# Pairing a nanobody with the sheet edge of an HPF/RaiA protein

An exposed β-strand offers backbone hydrogen bonds, but a binder that takes them must also accommodate the side chains on either flank. On this target, an HPF/RaiA family ribosome-associated protein from a Gemmatimonadota bacterium, those flanks mixed aliphatic patches with charged groups that are costly to strip of water. All structures and binding effects described here were computed, and none is an experimental finding.

Target sequence: MIPTRITAHGCEISSTVRTQAEGLAQRWPRFDPAVMEVSFVFGMEGRDHTSEAIVSRRRRQAVVASGQGPDFRVALDDLDCHMRRILRKDRQKRKDYRNS

Starting nanobody: DVQLVESGGGLVNPGGSLRLSCAASGRTISSDSMGWFRQAPGKEREFVVAITWLGQTQDAVSLEGRFTISRDNAKNTVYLQINSLRPEDTAVYYCASVRRRSAYKFGRVGDYDYWGQGTLVTVSS

Structure prediction before any mutation:
């Protein structure tokens, strides 16, 4: 179980959205086993629903990704897309490294 | 687009504290992630601490929590509190910003678009 923190900034989030976020946090280590902890913040920017995650990693720089959409479910899907892409790209660089 | 000006550097004794300021102009930085970096003579610029536009923070683990970032959106300013100063903290300290984007590495120099000119902190012995 990856420790997961969820904060809402000036908004409320449903239990469904909370469960979706927690599910993402538990799946992201599949892309990078160094993931130690995930912190989500949800907010509103005008009418846009926003989500942000900071992923803390063992002995590596933290990764930050964000998403937005007409509701928090879509914002989380967008965030997940960006997070998976950066975690995959970073992992590819590590595989190109011959010494560890 | 945005201009960043650091201030508050100077000469301090070991064990002392210092507060640096980074004043932004040209636009508001409320939608930016802000970071502090430092560069000692002969070394590469290194990550110290950063804060996202939604207020999430992370610091460099090697600095043992001695460095704290905060922001004051009303003053369009970011601060760096440095405690328990050591001679190895001697460096030019830089403020940096990046507009919110889809994904980036929080402590990566290359991910920040705007930089101040820096303020020198010297820790004597």
């Amino acid at each position: 179980m990856i420790p997961t923190r969820i904060t809402a900034h000036g908004c409320e989030i449903s239990s469904t959205v909370r469960t979706q976020a927690e599910g993402l946090a538990q799946r992201w280590p599949r892309f990078d086993p160094a993931v130690m902890e995930v912190s989500f913040v949800f907010g509103m920017e005008g009418r846009d629903h926003t989500s942000e995650a900071i992923v803390s990693r063992r002995r590596r720089q933290a990764v930050v990704a964000s998403g937005q959409g007409p509701d928090f479910r879509v914002a989380l899907d967008d965030l997940d897309c960006h997070m998976r892409r950066i975690l995959r790209k970073d992992r590819q660089k590590r595989k190109d490294y011959r010494n560890s | 687009d945005v201009q960043l000006v650091e201030s508050g550097g100077g000469l301090v004794n070991p064990g002392g504290s210092l507060r640096l300021s980074c004043a932004a102009s040209g636009r508001t930085i409320s939608s930016d992630s802000m970071g502090w970096f430092r560069q000692a003579p002969g070394k590469e610029r290194e990550f110290v601490v950063a804060i996202t536009w939604l207020g999430q923070t992370q610091d460099a683990v090697s600095l043992e929590g001695r460095f704290t970032i905060s922001r004051d959106n009303a003053k369009n300013t970011v601060y760096l509190q440095i405690n328990s100063l050591r001679p190895e903290d001697t460096a030019v300290y830089y403020c940096a910003s990046v507009r919110r984007r889809s994904a980036y590495k929080f402590g990566r120099v290359g991910d920040y678009d705007y930089w101040g000119q820096g303020t020198l902190v010297t820790v004597s012995s």

Residues are numbered sequentially along each chain, without an antibody numbering scheme. The binder's CDR3 paired with the backbone of target Ala62, Val64 and Ser66 and reached the adjacent helix, while CDR2 lay across the sheet.

## The strand edge and sheet face

Arg101Tyr/Tyr104Trp changed two binder residues that made backbone hydrogen bonds, to target Ser66 and Val64 respectively. The pair weakened predicted binding. Both bonds survived, and binder Ser31 gained one to target Glu45, but binder Arg100 lost its bond to target Gln68. The larger rings may have shifted the loop.

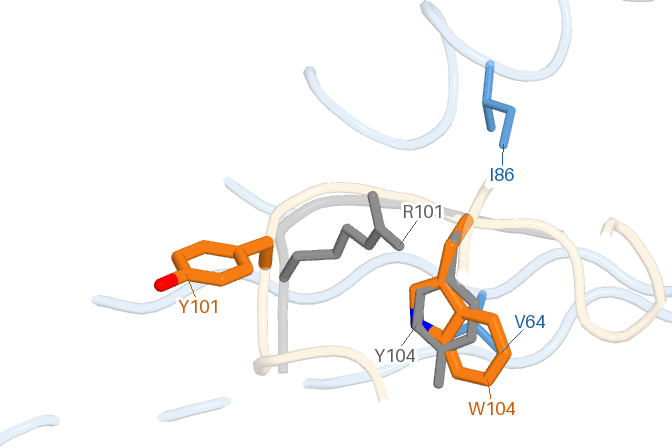
Arg101Tyr/Tyr104Trp near target Val64 and Ile86, with old side chains gray, new ones orange and target residues blue. These views use one predicted model apiece and draw its polar contacts as dashes; the text counts only contacts that most of the models share.

Leu54Tyr/Tyr104Gly replaced a leucine resting on target Val41 and Glu52 and the ring covering target Val64. In the model, this mutant performed far worse than the starting design. It had no reliable pose, though glycine would be expected to remove packing and loosen the paired strand.

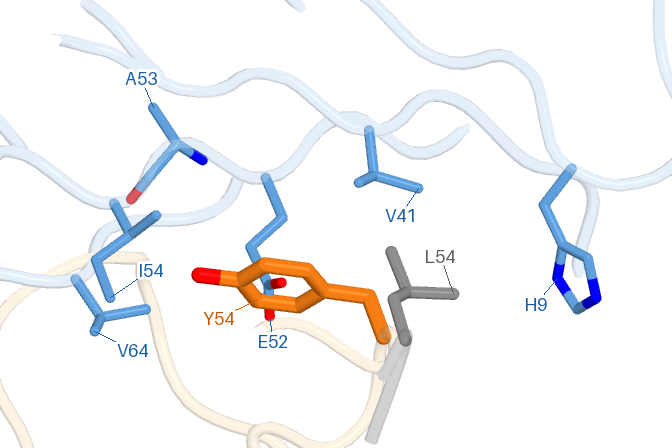
Leu54Tyr laid onto the earlier pose, near target Val41, Glu52 and Ile54.

Leu54His/Lys105Asn changed the same leucine and a lysine that formed a salt bridge with target Asp90 but sat near the positive target Arg57. It was predicted to enhance affinity and became the working design. His54 kept the packing and added a hydrogen bond to target Thr50. Asn105 lay against target Val63 and hydrogen-bonded to Asp90, while binder Arg108 took over the salt bridge. Either the added bond or relief of charge repulsion could have helped.

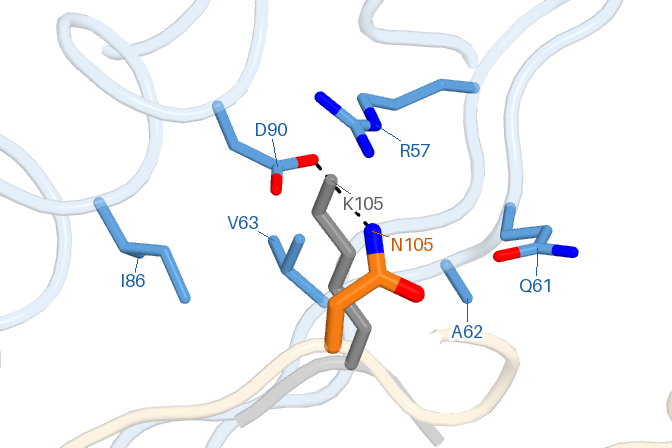
Lys105Asn among target Arg57, Val63 and Asp90.

## The Gln61 loop and the acidic residues

Gly107Ser/Arg108Tyr altered a glycine that grazed target Gln61 and the arginine now paired with target Asp90. Modeling suggested that the binder lost affinity. Ser107 pressed on Gln61, Tyr108 hydrogen-bonded to Asp90, and binder Phe106 lost its backbone bond to target Ala62. The new contacts probably did not repay the loss of that bond and the salt bridge.

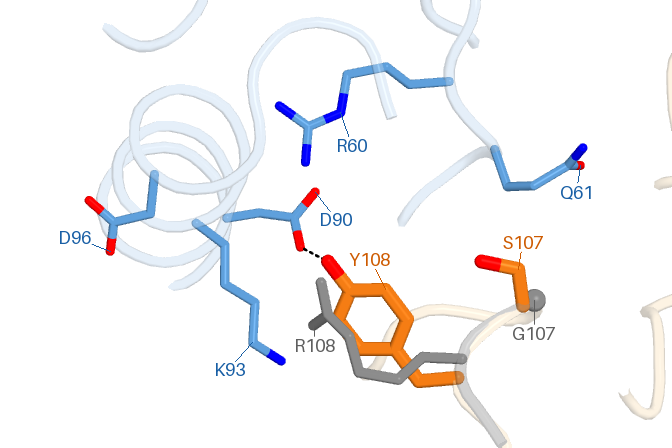
Gly107Ser/Arg108Tyr beside target Gln61, Asp90 and Lys93.

Gln56Asp/Arg100Trp replaced a glutamine bonded to target Ser39 and Glu52 and an arginine that engaged target Glu45 and Gln68. The substitutions greatly weakened predicted binding, and no dependable pose emerged. Adding a negative charge and removing a positive one, each beside a target glutamate, was a plausible cause.

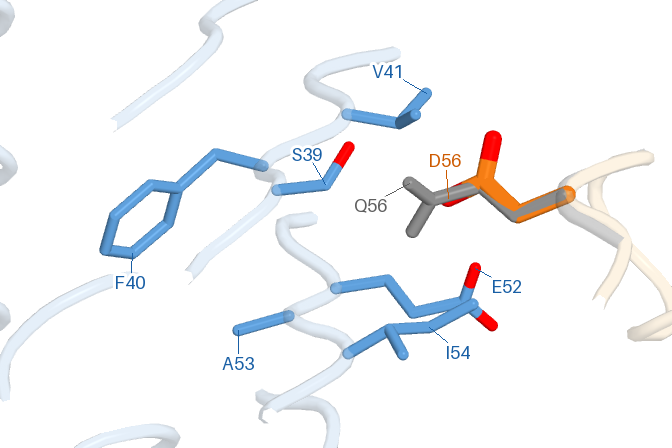
Gln56Asp laid onto the earlier pose, near target Ser39, Val41 and Glu52.

Gly107Ile/Arg108Asn returned to the positions facing target Gln61 and Asp90. Its computed performance was far below the working design's. Ile107 leaned on Gln61, Asn108 found no steady partner, and binder Asn105 and Phe106 each lost some packing. The branched side chain may have displaced the loop, compounding the loss of the salt bridge.

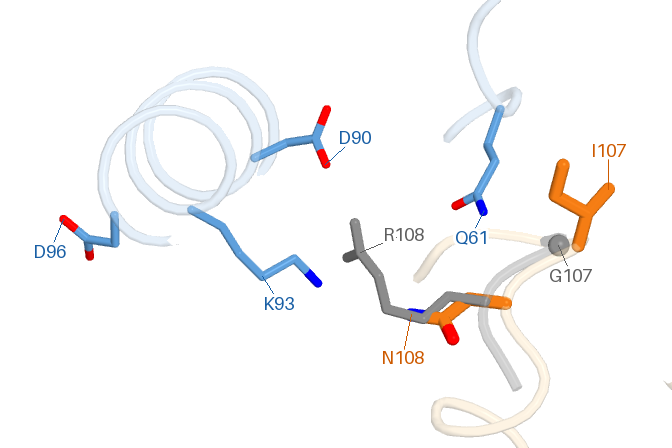
Gly107Ile/Arg108Asn near target Gln61, Asp90 and Lys93.

## CDR3 between strand and helix

Ala103Tyr/Gly107Gln enlarged an alanine tucked against target Ala65 and Ile86, along with the glycine by target Gln61. It was predicted to reduce affinity sharply. Tyr103 additionally reached target His82 and Arg85, and Gln107 bonded to Gln61, but the backbone bond from binder Phe106 to target Ala62 disappeared. The extra contacts apparently came at the expense of strand pairing.

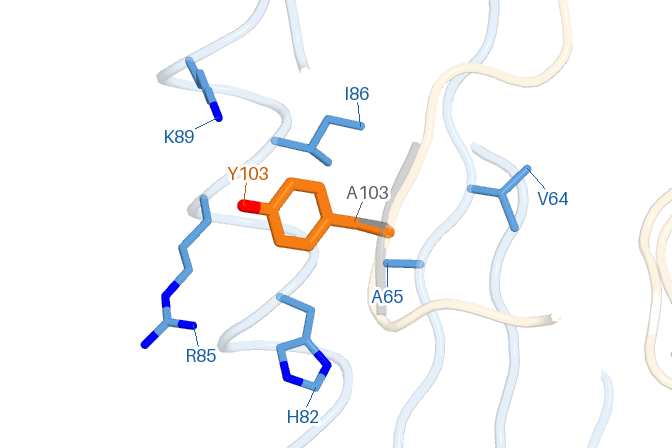
Ala103Tyr against target Ala65, His82, Arg85 and Ile86.

Phe106Tyr/Arg108His changed the ring lying on target Ile54, Ala62 and Val64, and the partner of target Asp90. The modeled binder lost affinity. Tyr106 kept the phenylalanine's contacts, whereas His108 only brushed target Gln61. The missing salt bridge was the likelier cause, although a hydroxyl in a nonpolar patch could also have carried a cost.

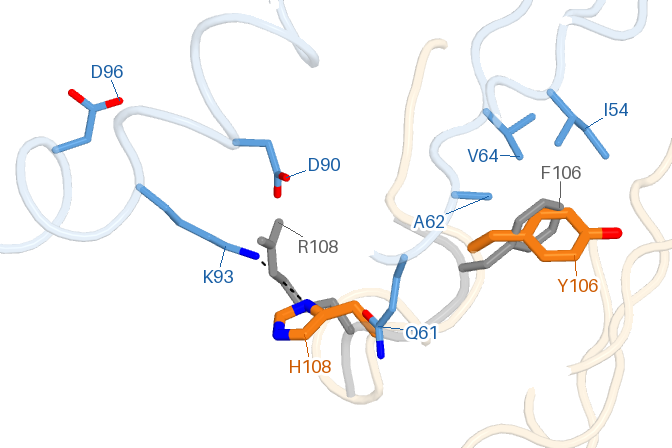
Phe106Tyr/Arg108His with target Ile54, Ala62, Val64 and Asp90.

Ser102Tyr/Gly107Lys replaced a serine that paired with the backbone of target Ser66 and touched His82, plus the glycine next to target Gln61. Predicted binding became much weaker. The binder could not be placed with confidence, so crowding at either position was only a possibility.

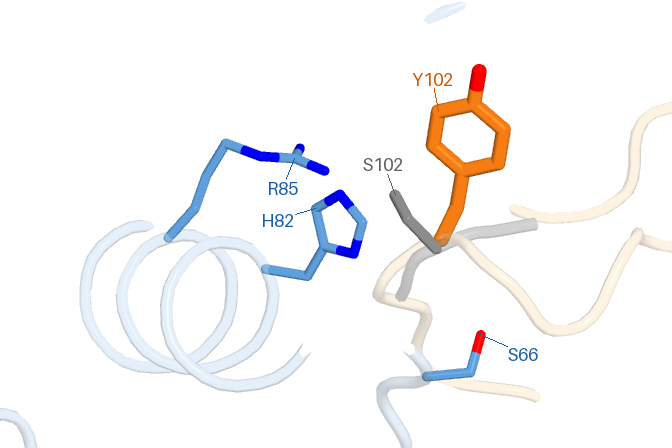
Ser102Tyr near target Ser66, His82 and Arg85.

Gly107Asp/Gly110Met changed that glycine and another with no steady target contact. The mutant fared far worse than the working design in the model. Asp107 rested on target Gln61, Met110 made no lasting contact, and binder Asn105 left target Val63. So small a change in contacts explained little, and the loop may have needed glycine's backbone freedom.

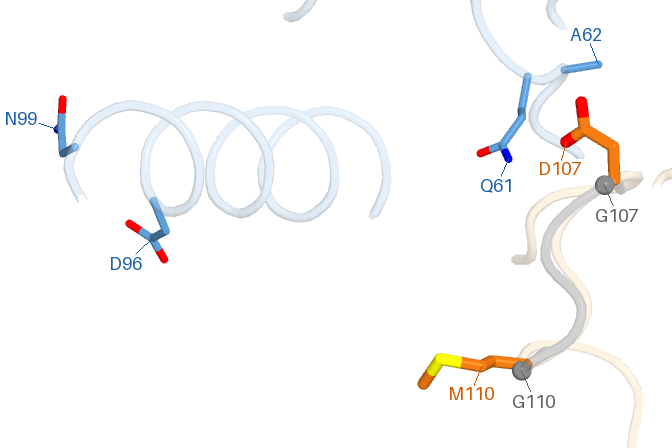
Gly107Asp/Gly110Met with target Gln61, Ala62, Asp96 and Asn99.

Ser102Ala/Gly107Lys removed the hydroxyl from the serine by target Ser66 and His82 and again put lysine by target Gln61. A large drop in affinity was predicted. Ala102 preserved the serine's contacts, while Lys107 met Gln61 and binder Phe106 lost its backbone bond to target Ala62. This pointed toward position 107 without isolating it.

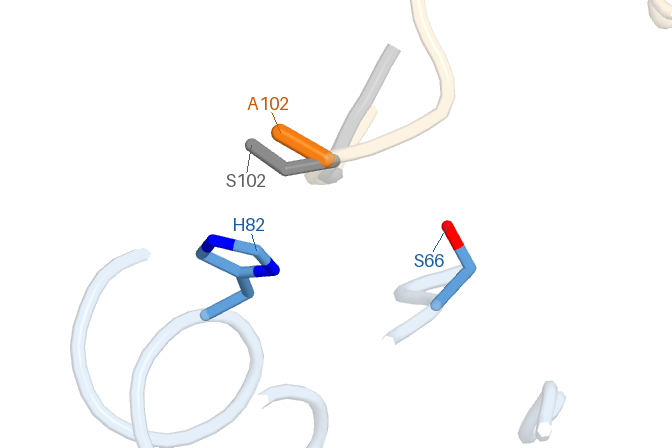
Ser102Ala beside target Ser66 and His82.

Ala103Gln/Arg108Tyr replaced the alanine on target Ala65 and Ile86 and the arginine on target Asp90. Modeling indicated a heavy loss of affinity. Gln103 also touched target His82, but Tyr108 merely skimmed target Lys93. Placing an amide in a largely nonpolar recess probably added to the cost of the broken salt bridge.

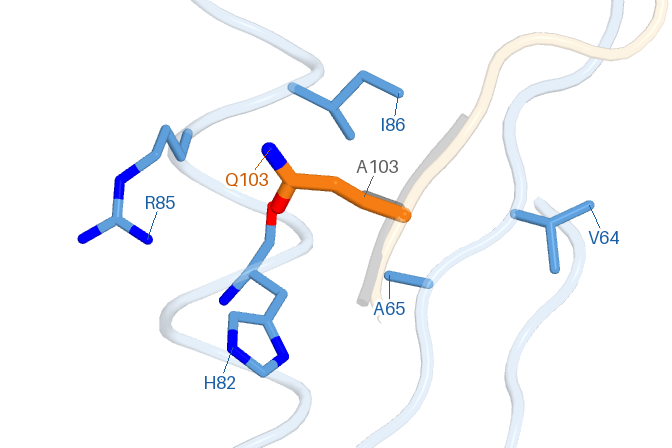
Ala103Gln among target Ala65, His82 and Ile86.

Ser102Glu/Tyr112Trp changed the serine at target Ser66 and His82 and a tyrosine with no steady target contact. The pair greatly strengthened predicted binding and was carried forward. Glu102 kept the backbone pairing and hydrogen-bonded to His82, while binder Gln56 and Gln58 gained bonds to target Ser39 and Ser56. Trp112 stayed off the target, so any contribution was presumably indirect, perhaps through support of the loop.

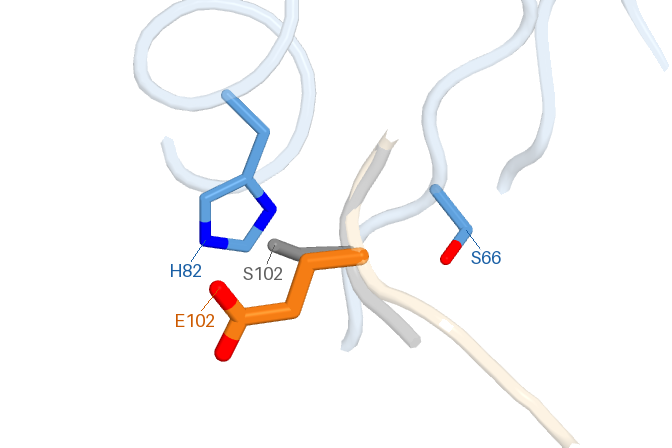
Ser102Glu beside target Ser66 and His82.

Glu102Ser/Tyr104Leu reverted the glutamate bonded to target His82 and replaced the tyrosine on target Val64. This mutant outperformed the working design in the model and succeeded it. The His82 hydrogen bond was gone, Leu104 kept both backbone pairing and packing at Val64, and binder Trp53 settled onto target Val64 and Ser66. The smaller leucine may have made room for CDR2. Glu102 appeared dispensable in this background, which raised the possibility that Trp112 had contributed to the preceding gain.

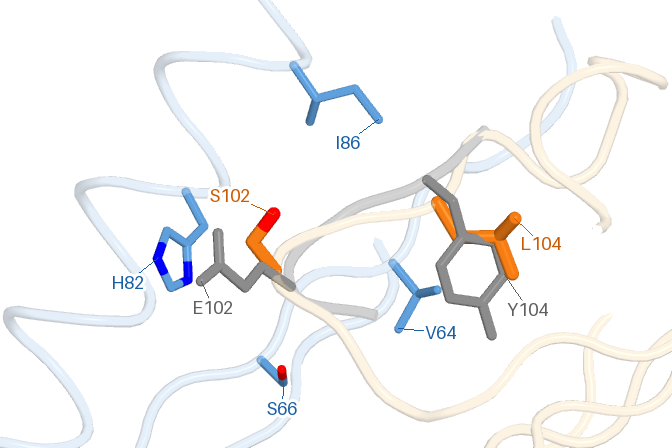
Glu102Ser/Tyr104Leu with target Val64, Ser66, His82 and Ile86.

## The nonpolar surface around Val64

Ala103Glu/Phe106Asn put polar groups in place of the alanine on target Ala65 and Ile86 and the ring spanning target Ile54 and Ala62 to Val64. It was predicted to reduce affinity severely and gave no trustworthy pose. Losing hydrophobic contact on both sides of the strand was a likely reason.

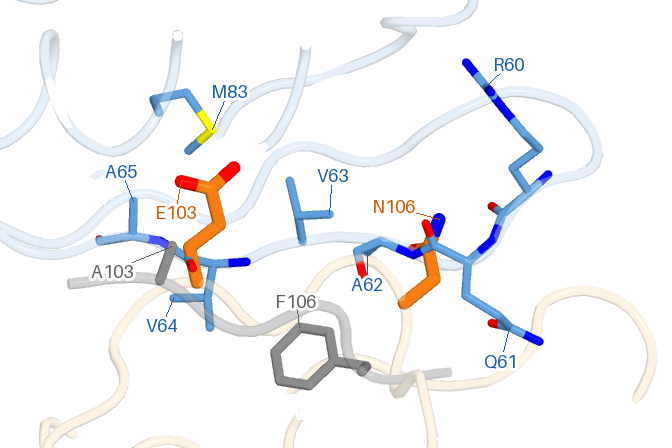
Ala103Glu/Phe106Asn laid onto the earlier pose, along target Ala62, Val63, Val64 and Ala65.

His54Thr/Leu104Trp changed the histidine, by then bonded to target Glu52, and the leucine on target Val64. The binder lost computed affinity. Thr54 still made one hydrogen bond to Glu52 and Trp104 kept the strand pairing, but binder Trp53 came away from target Val64 and Ser66. This fitted the idea that a large ring at 104 competed with Trp53 for space.

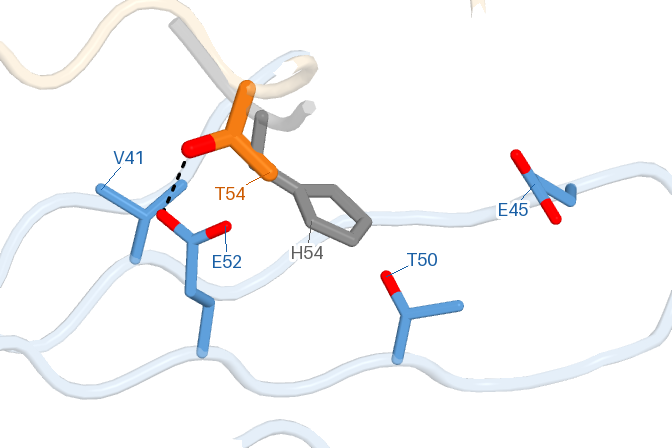
His54Thr near target Val41, Thr50 and Glu52.

Leu104Val/Gly107Ala shortened the leucine on target Val64 and added a methyl group to the glycine near target Gln61. Together they markedly weakened predicted binding. Val104 retained the leucine's contacts and Ala107 touched Gln61, but binder His54 lost its bonds to target Glu52 and binder Trp53 left Val64. Even a methyl at 107 may have shifted the binder, although valine could have shared the blame.

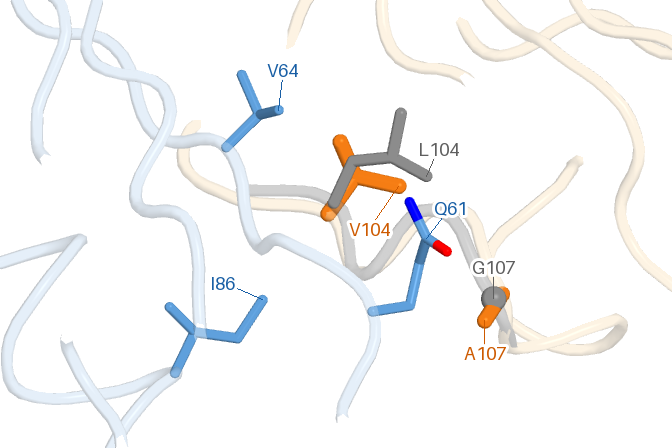
Leu104Val/Gly107Ala with target Gln61, Val64 and Ile86.

Gln56Asp/Ala103Leu replaced the glutamine bonded to target Ser39 and Glu52 and the alanine against target Ala65 and Ile86. Its modeled performance fell far short of the working design's, with no reliable pose to inspect. Aspartate probably repelled Glu52, and leucine may have been too large for the recess.

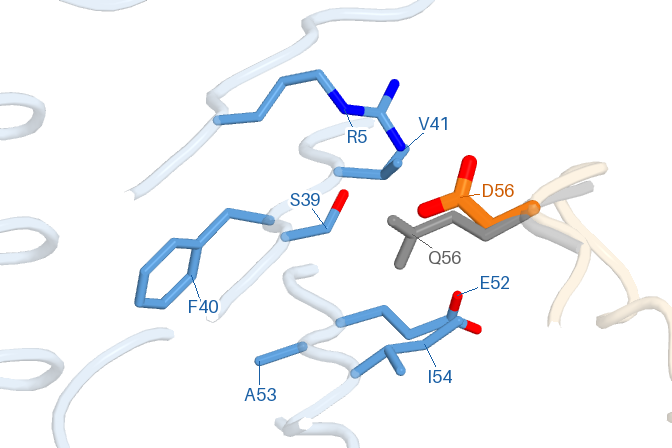
Gln56Asp laid onto the earlier pose, near target Ser39, Glu52 and Ile54.

## The whole interface

The best design was Leu54His/Tyr104Leu/Lys105Asn/Tyr112Trp. It was predicted to bind far better than the starting nanobody, and its interface was modeled with confidence.

Final nanobody: DVQLVESGGGLVNPGGSLRLSCAASGRTISSDSMGWFRQAPGKEREFVVAITWHGQTQDAVSLEGRFTISRDNAKNTVYLQINSLRPEDTAVYYCASVRRRSALNFGRVGDWDYWGQGTLVTVSS

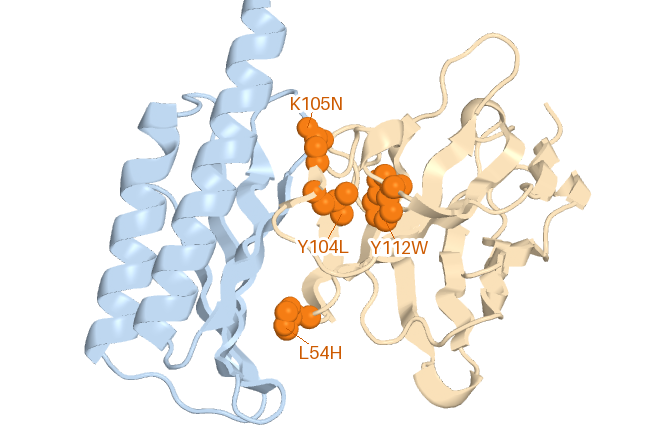
The final complex, with the target pale blue, the binder pale orange and side chains that differ from the start as orange spheres.

The predictions favored a CDR3 whose residues 102, 104 and 106 paired with the backbone of target Ser66, Val64 and Ala62. Along that stretch they favored serine or glutamate at 102, a small alanine at 103, leucine at 104, neutral asparagine at 105 and phenylalanine at 106. Binder Arg100 and Arg108 secured the ends at target Glu45 and Asp90. In CDR2, Thr52, His54 and Gln56 supplied hydrogen bonds to target Glu52, while Trp53 covered target Val64. Binder Trp112 was worth retaining, though no contact explained its role.

Because substitutions came in pairs, these single-position preferences remained inferences. The most consistent warning was against replacing binder Gly107, since every mutant that did so lost predicted affinity. The predictions also disfavored bulk at 103, tryptophan or glycine at 104, an acid at 56, and removal of either anchoring arginine.